# Mutating a minibinder against a Paramecium trafficking protein particle complex subunit

Target sequence (possibly one domain of the subunit): MKKFQFLDKNIRQQRPELNFCTFNYIFAEYFHSISRYICYLKRKHGNDYDEMNSKMEQLGVSVGIRLYEVVSLRERNKRETKLVEQLRFIQGIFWKHLFGRQAESIERLKDRPNDYLIRDENPLLLKYISEEGHISPAQFMCGILKGVLNASGFTCQVSYQFKTDERGVSYYPHTVFILSFEDARDL

Starting binder, 93 residues: GIRGRARDYRRGARRMTRRLRRLGRKATGKNKPKLQAEADSAIRKFKEAQRIFDEAAERRDDDDNDADNAYLDRLFEIAADVLVSEFRLKVLN

A model of the two together, with the target as the first chain:
């Protein structure tokens, strides 16, 4: 199963590609190129994929801070002072600027009171990316979320999981971003 | 094949360049010159990133790890700049 059939179908219909946000299209080209270079470096020097995922997250933090500034300028906006309001901004307006629609939900885990989840059942970031890669754009999105939250005064760690059924079968690309905030809080 | 994938990759890169250029031309108002300059700068950075990727794919094993990691760090910085510029062109126009 090494080969994925992406041949086509048809003749390159242009309209759907033009309807997607340009961010996602440019990101897909960069992500594929960077991922190939990372695989080359692993073969050549034995670099650790965990280190490369960390670099991807760091890139996301840098990008997230700058995107937040752009959206804040566009919305002429006030800075949110409460975490829940900032999470609603991220799930709604911020997500819509990035991807053309809101994320599906913000949720809390009952047994983890410092965690919030942002759920996206079909993240546009993953549209051109298979689950099999060693490096995932979801890690970059974790970085973006961390950057936005840290820039607005809420220190957190961000991770992701792809949703699975009870048998462990993946519902890729259905993704849950897990936002973990420190205890006590003026967070 | 391999040549087909390389050709498809380069074709995608040309489409991205045209898209950035179009976003710059769609800018209006007092900010048009600034946004057009930003689009031109993003296109130059994107083409430099493509050149780095192509050169990295052809490198020999005699290069050291620090030099290779420096290339990767440069590619990440270029990616960040281009993504943010595209976003600004889209959002602030």
């Amino acid at each position: 199963m090494k080969k994925f059939q992406f041949l086509d179908k048809n003749i390159r219909q242009q309209r759907p590609e033009l309807n997607f946000c340009t961010f996602n299209y440019i990101f897909a080209e960069y992500f594929h190129s960077i991922s190939r270079y990372i695989c080359y470096l692993k073969r050549k020097h034995g670099n650790d994929y965990d280190e490369m995922n960390s670099k991807m997250e760091q890139l996301g933090v840098s990008v997230g801070i700058r995107l937040y500034e752009v959206v804040s300028l566009r919305e002429r906006n006030k800075r949110e002072t409460k975490l829940v309001e900032q999470l609603r901004f991220i799930q709604g307006i911020f997500w819509k600027h990035l991807f053309g629609r809101q994320a599906e939900s913000i949720e809390r885990l009952k047994d983890r009171p410092n965690d919030y989840l942002i759920r996206d059942e079909n993240p546009l970031l993953l549209k051109y990316i298979s689950e099999e890669g060693h490096i995932s754009p979801a890690q970059f999105m974790c970085g973006i979320l961390k950057g936005v939250l840290n820039a607005s005064g809420f220190t957190c760690q961000v991770s992701y999981q792809f949703k699975t059924d009870e048998r462990g079968v993946s519902y890729y690309p259905h993704t849950v971003f897990i936002l973990s905030f420190e205890d006590a809080r003026d967070l | 094949g391999i040549r087909g994938r390389a050709r498809d990759y380069r074709r995608g890169a040309r489409r991205m360049t045209r898209r950035l250029r179009r976003l710059g031309r769609k800018a209006t108002g007092k900010n048009k010159p600034k946004l057009q300059a930003e689009a031109d700068s993003a296109i130059r950075k994107f083409k430099e990133a493509q050149r780095i990727f192509d050169e990295a794919a052809e490198r020999r094993d005699d290069d050291d790890n620090d030099a290779d990691n420096a290339y990767l760090d440069r590619l990440f910085e270029i990616a960040a700049d281009v993504l943010v510029s595209e976003f600004r062109l889209k959002v602030l126009n």

The site on this trafficking protein particle complex subunit was mostly helical. It included the target's aromatic Y30 and Y37, hydrophobic residues such as L59, L67 and V70, and the basic R36, K44, K55 and R66. The binder faced it with three helices. All structures and changes in binding came from computer predictions, with nothing measured at the bench.

## Round 1: D63Y and F87Y

Binder loop residue D63 formed a salt bridge with target K44, while F87 in helix 3 sat against target L67, V70, V71, H97 and L98.

The pair was predicted to be deleterious and was dropped. Y63 lay against target Y40, Y87 lost target H97 and L98, and the binder shifted, shedding helix 1 contacts. The missing salt bridge may have contributed, but neither mutation was tested alone.

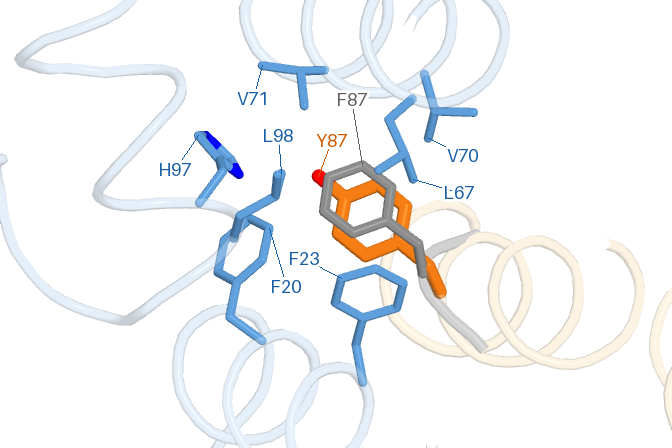
F87Y, with the old side chain gray, the new one orange, and target residues including L67, V70 and H97 blue. Here and below, any dashes link polar atoms that lie close in one sampled model; a bond that most other predictions lack is treated as absent in the text.

## Round 2: A80I and D81L

In binder helix 3, A80 grazed target L59, V63 and R66, and D81 formed a salt bridge with that arginine.

Predicted affinity decreased sharply, so the starting design stayed. The variant could not be placed reliably. Crowding at position 80 and loss of the charge pair are plausible causes.

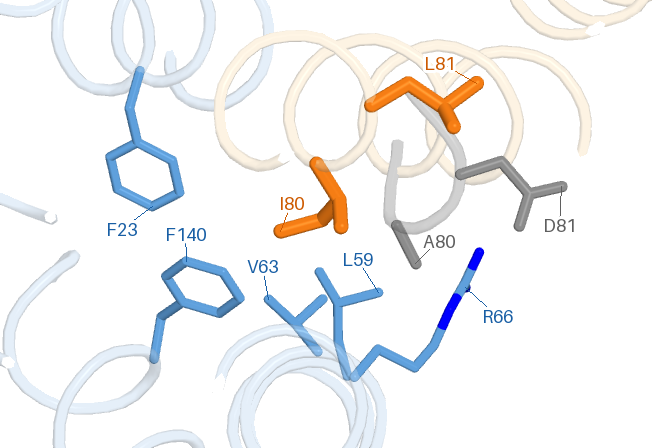
A80I and D81L laid onto the earlier design's pose, near target L59, V63 and R66.

## Round 3: D62E and F76L

Binder loop residue D62 had no lasting contact, and F76 in helix 3 rested on target I34, K55, M56 and L59.

This variant outperformed the start in silico and became the best design so far. E62 made a backbone hydrogen bond with target K44, and L76 kept the old partners except M56. Hydrogen bonds also appeared to target N19, Y30 and N47, although helix 1 lost some packing. Perhaps the smaller leucine let helix 3 settle better.

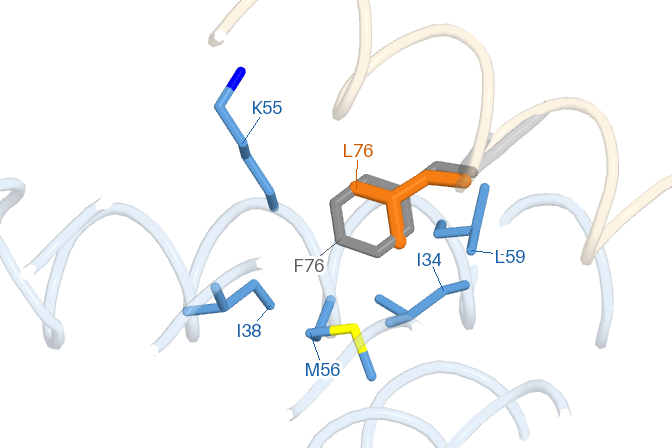
F76L beside target I34, K55, M56 and L59.

## Round 4: D8Y and F87W

D8 in binder helix 1 paired with target R36, and binder F87 occupied the patch around target L67 and V70.

The mutations were predicted to be neutral and were not kept. Y8 traded the salt bridge for packing against target E29, while W87 retained most of the old contacts, suggesting room for a larger ring.

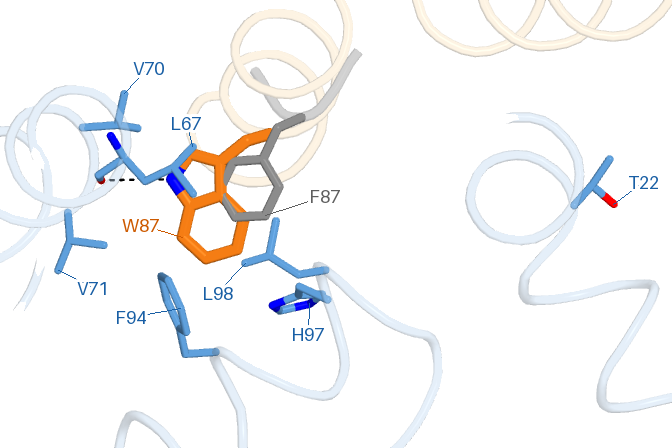
F87W with target L67, V70, V71, H97 and L98.

## Round 5: I2Y and F53Q

Binder I2 in helix 1 touched target Y40, and F53 in helix 2 lay against target S33 and Y37.

By the model, this variant was less likely to bind, and it was set aside. Y2 found no stable partner, Q53 hydrogen-bonded to target S33 but left Y37, and the salt bridge to target R36 disappeared. Lost packing on either target tyrosine could explain the result.

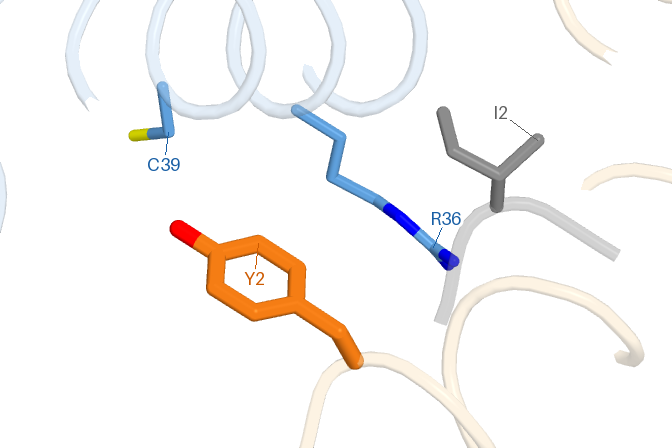
I2Y near target R36 and C39, with the old binder laid onto the new pose.

## Round 6: D8Y, Y9T and R15I

Along binder helix 1, D8 paired with target R36, Y9 touched target Y30 and S33, and R15 met target I26 and bridged to E29.

Predicted affinity was essentially unchanged, and the round 3 design stayed. Y8 and T9 only brushed the target, while I15 still touched target I26. These salt bridges apparently added little, or new packing by binder L75 on target I34 compensated.

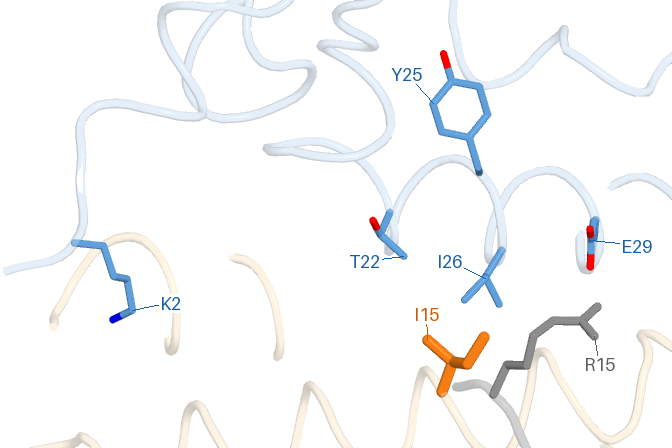
R15I with target Y25, I26 and E29.

## Round 7: R5I and A80G

Binder R5 in helix 1 leaned on target R36, with its charge also close to target R43. Binder A80 touched target L59.

The pair was predicted to stabilize the complex and was carried forward. I5 still packed against target R36, and G80 made only glancing contacts. Relief of charge repulsion is a likely reason, though glycine's share cannot be separated.

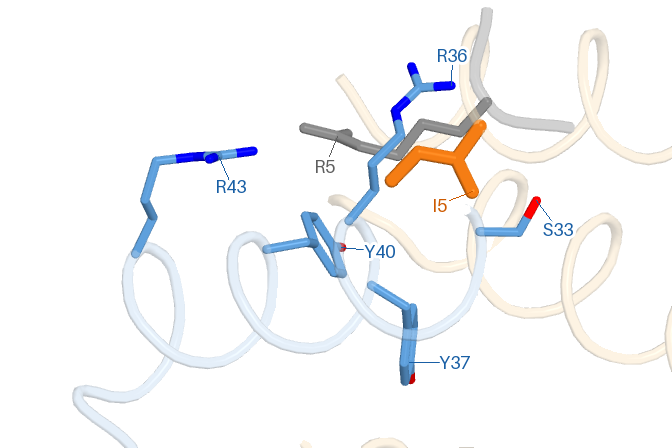
R5I among target R36, Y40 and R43.

## Round 8: Y9I and F87Y

Binder Y9 rested on target Y30, and binder F87 on the patch spanning target L67 and L98.

In silico, the variant matched the best design so far, which was retained. I9 reached target Y30 and S33, and Y87 kept the patch except L98. Both replacements seemed to preserve enough packing.

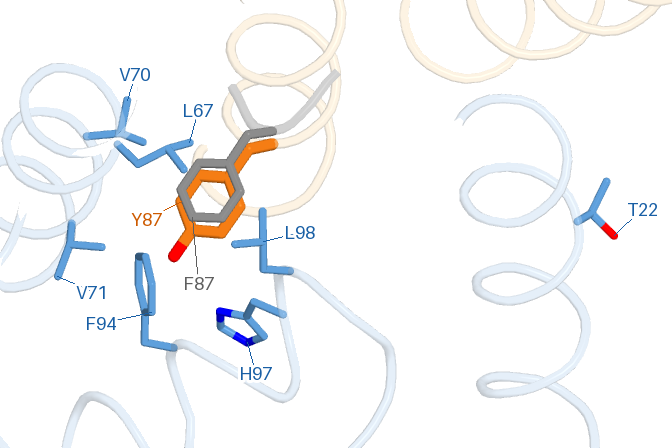
F87Y facing target L67, V70, H97 and L98.

## Round 9: R15K, L83V and F87L

Binder R15 paired with target E29. In helix 3, L83 touched target F23, F27 and F140, and F87 covered the neighboring hydrophobic patch.

The set was predicted to be neutral and was left behind. K15 barely reached target E29, V83 exchanged target F23 for V63 and L67, and L87 lost only target V71. Hydrophobic character may matter more than exact shape at 83 and 87.

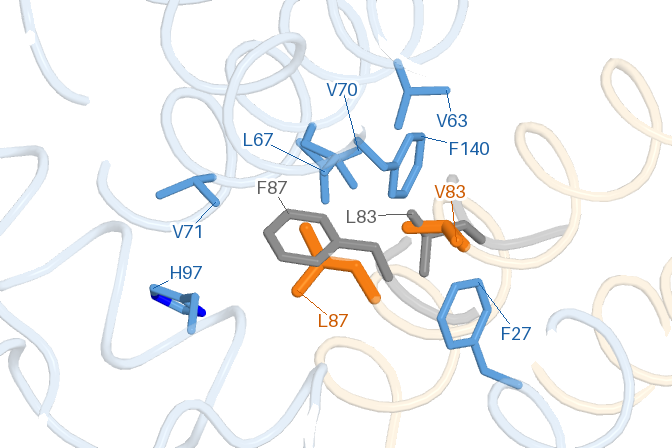
F87L and L83V with target F27, L67, V70 and F140.

## Round 10: F53H and L72V

Binder F53 contacted target S33 and Y37, while L72 in helix 3 nestled among target Y37, I38, L41 and M52.

The variant underperformed in silico and was discarded. H53 hydrogen-bonded to target S33 but lost Y37, and V72 no longer reached target L41 or M52. Thinner hydrophobic packing in this region was the probable cost.

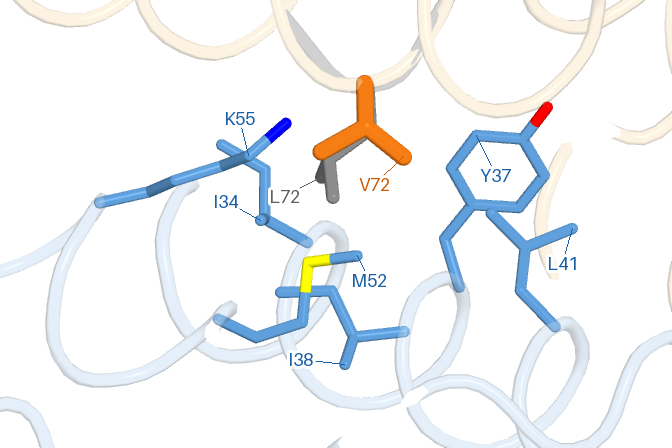
L72V near target Y37, I38, L41 and M52.

## Round 11: Y9E, F53A and L72F

Binder Y9 touched target Y30, and binder F53 and L72 both packed against target Y37 and its neighbors.

These mutations were predicted to be strongly deleterious, and none was kept. F72 gained contacts, but E9 only skimmed target S33 and A53 had no persistent partner. Removing the ring at 53 is a suspect, as in rounds 5 and 10, although contacts with target Y30 were also lost.

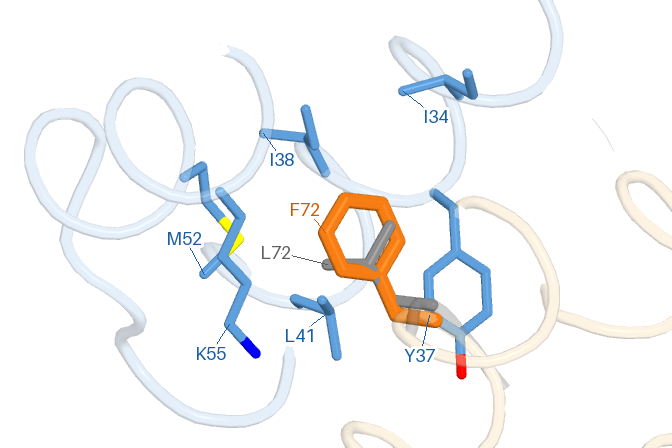
L72F among target I34, Y37, I38, L41, M52 and K55.

## Round 12: I5Q, D68V and N69S

Binder I5 touched target R36. Early in helix 3, D68 formed a salt bridge with target K44, hydrogen-bonded to target Y37 and H45, and touched L41. Binder N69 hydrogen-bonded to target N47.

The trio was predicted to destabilize the complex, leaving the round 7 design in place. V68 merely packed against target Y37, Q5 and S69 made faint contacts, and the binder shifted. The lost polar network had probably helped position it.

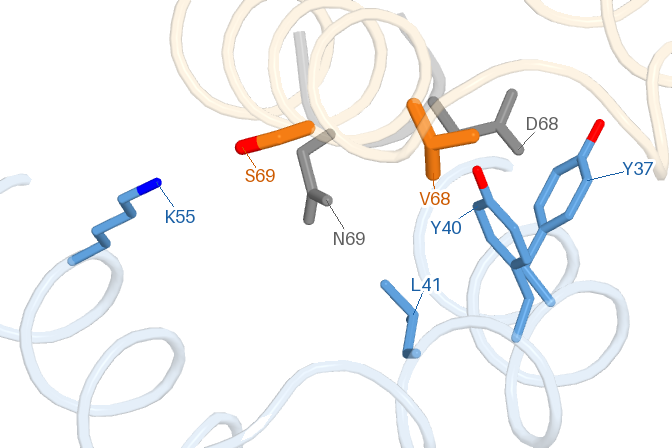
D68V and N69S near target Y37, L41 and K55, with the old binder laid onto the new pose.

## Round 13: D8E, F46L and R60A

Binder D8 paired with target R36, F46 in helix 2 touched target Y30, and loop residue R60 made a backbone hydrogen bond with target K44.

Predicted affinity increased, making this the best design so far. E8 kept the salt bridge and added a hydrogen bond to target H32, while L46 and A60 preserved the old contacts. Glutamate's longer reach may have helped, as may removing a positive charge near target K44.

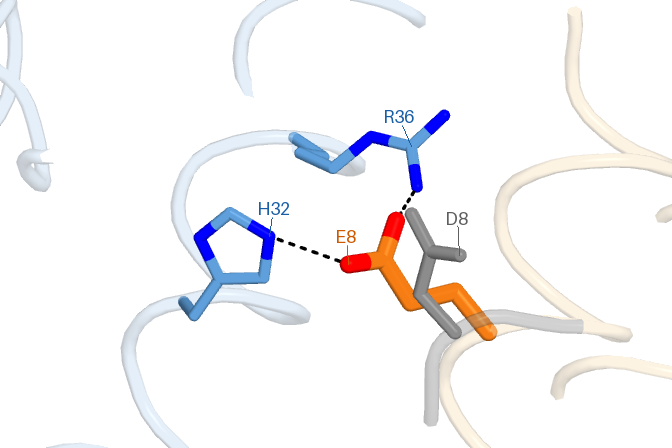
D8E with target H32 and R36.

## Round 14: I2L and L75E

Binder I2 lay against target Y37 and Y40. L75 in helix 3 touched target I34 and Y37 and made a backbone hydrogen bond with Y30.

By the model, binding was about equally likely, so neither was adopted. L2 kept the same partners. E75 lost its packing but added a hydrogen bond to target Y30, possibly an even trade.

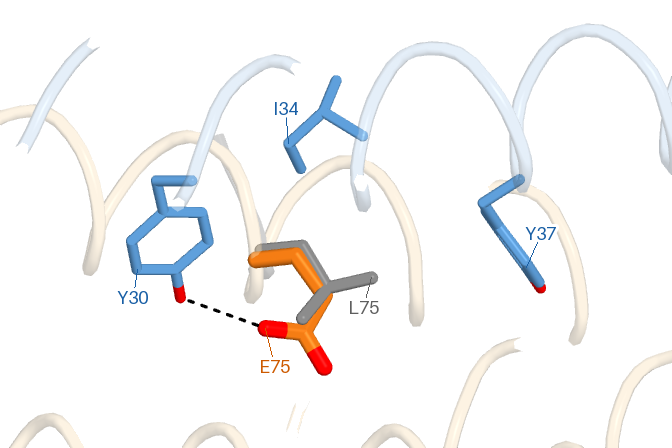
L75E beside target Y30, I34 and Y37.

## Round 15: L72Y and L83I

Binder L72 contacted target Y37, I38, L41 and M52, and binder L83 contacted target F23, I26, F27 and F140.

The pair was predicted to be neutral and was not retained. Y72 added target K55 and a hydrogen bond to the backbone of target M52, while I83 lost target F23 and I26. Gains and losses may have canceled.

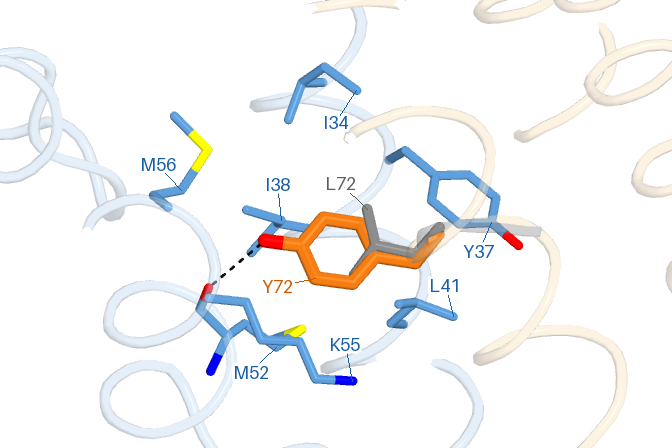
L72Y with target Y37, L41, M52 and K55.

## The best design and what the predictions favor

The round 13 design ranked highest: GIRGIAREYRRGARRMTRRLRRLGRKATGKNKPKLQAEADSAIRKLKEAQRIFDEAAERADEDDNDADNAYLDRLLEIAGDVLVSEFRLKVLN

It carried R5I, D8E, F46L, R60A, D62E, F76L and A80G, and it far outperformed the start in silico, with a confidently modeled interface.

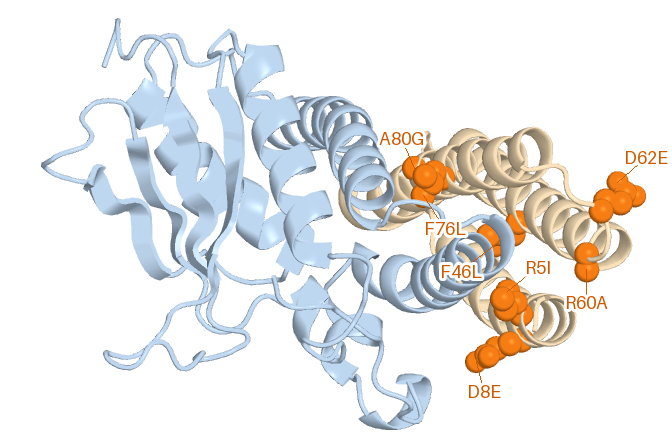
The final complex, with the target pale blue, the binder pale orange, and side chains that differ from the start as orange spheres.

The predictions favor a hydrophobic face on binder helix 3, built on L72, L76, L83 and F87. In combination with other mutations, position 72 tolerated tyrosine, 83 valine or isoleucine, and 87 leucine or tryptophan. They also favor binder F53 against target Y37: every variant replacing it fared worse, though none changed it alone.

Around that core, the predictions favor acidic binder residues facing the target's basic ones: E8 at target R36, D68 at target K44, and D81 at target R66. They lean toward a nonpolar residue at binder position 5 and a tiny one at 80. As far as grouped mutations can show, the things to avoid are positive charge near target R36, bulk at 80, a shortened side chain at 72, and hydrophobic replacements for D68 or D81.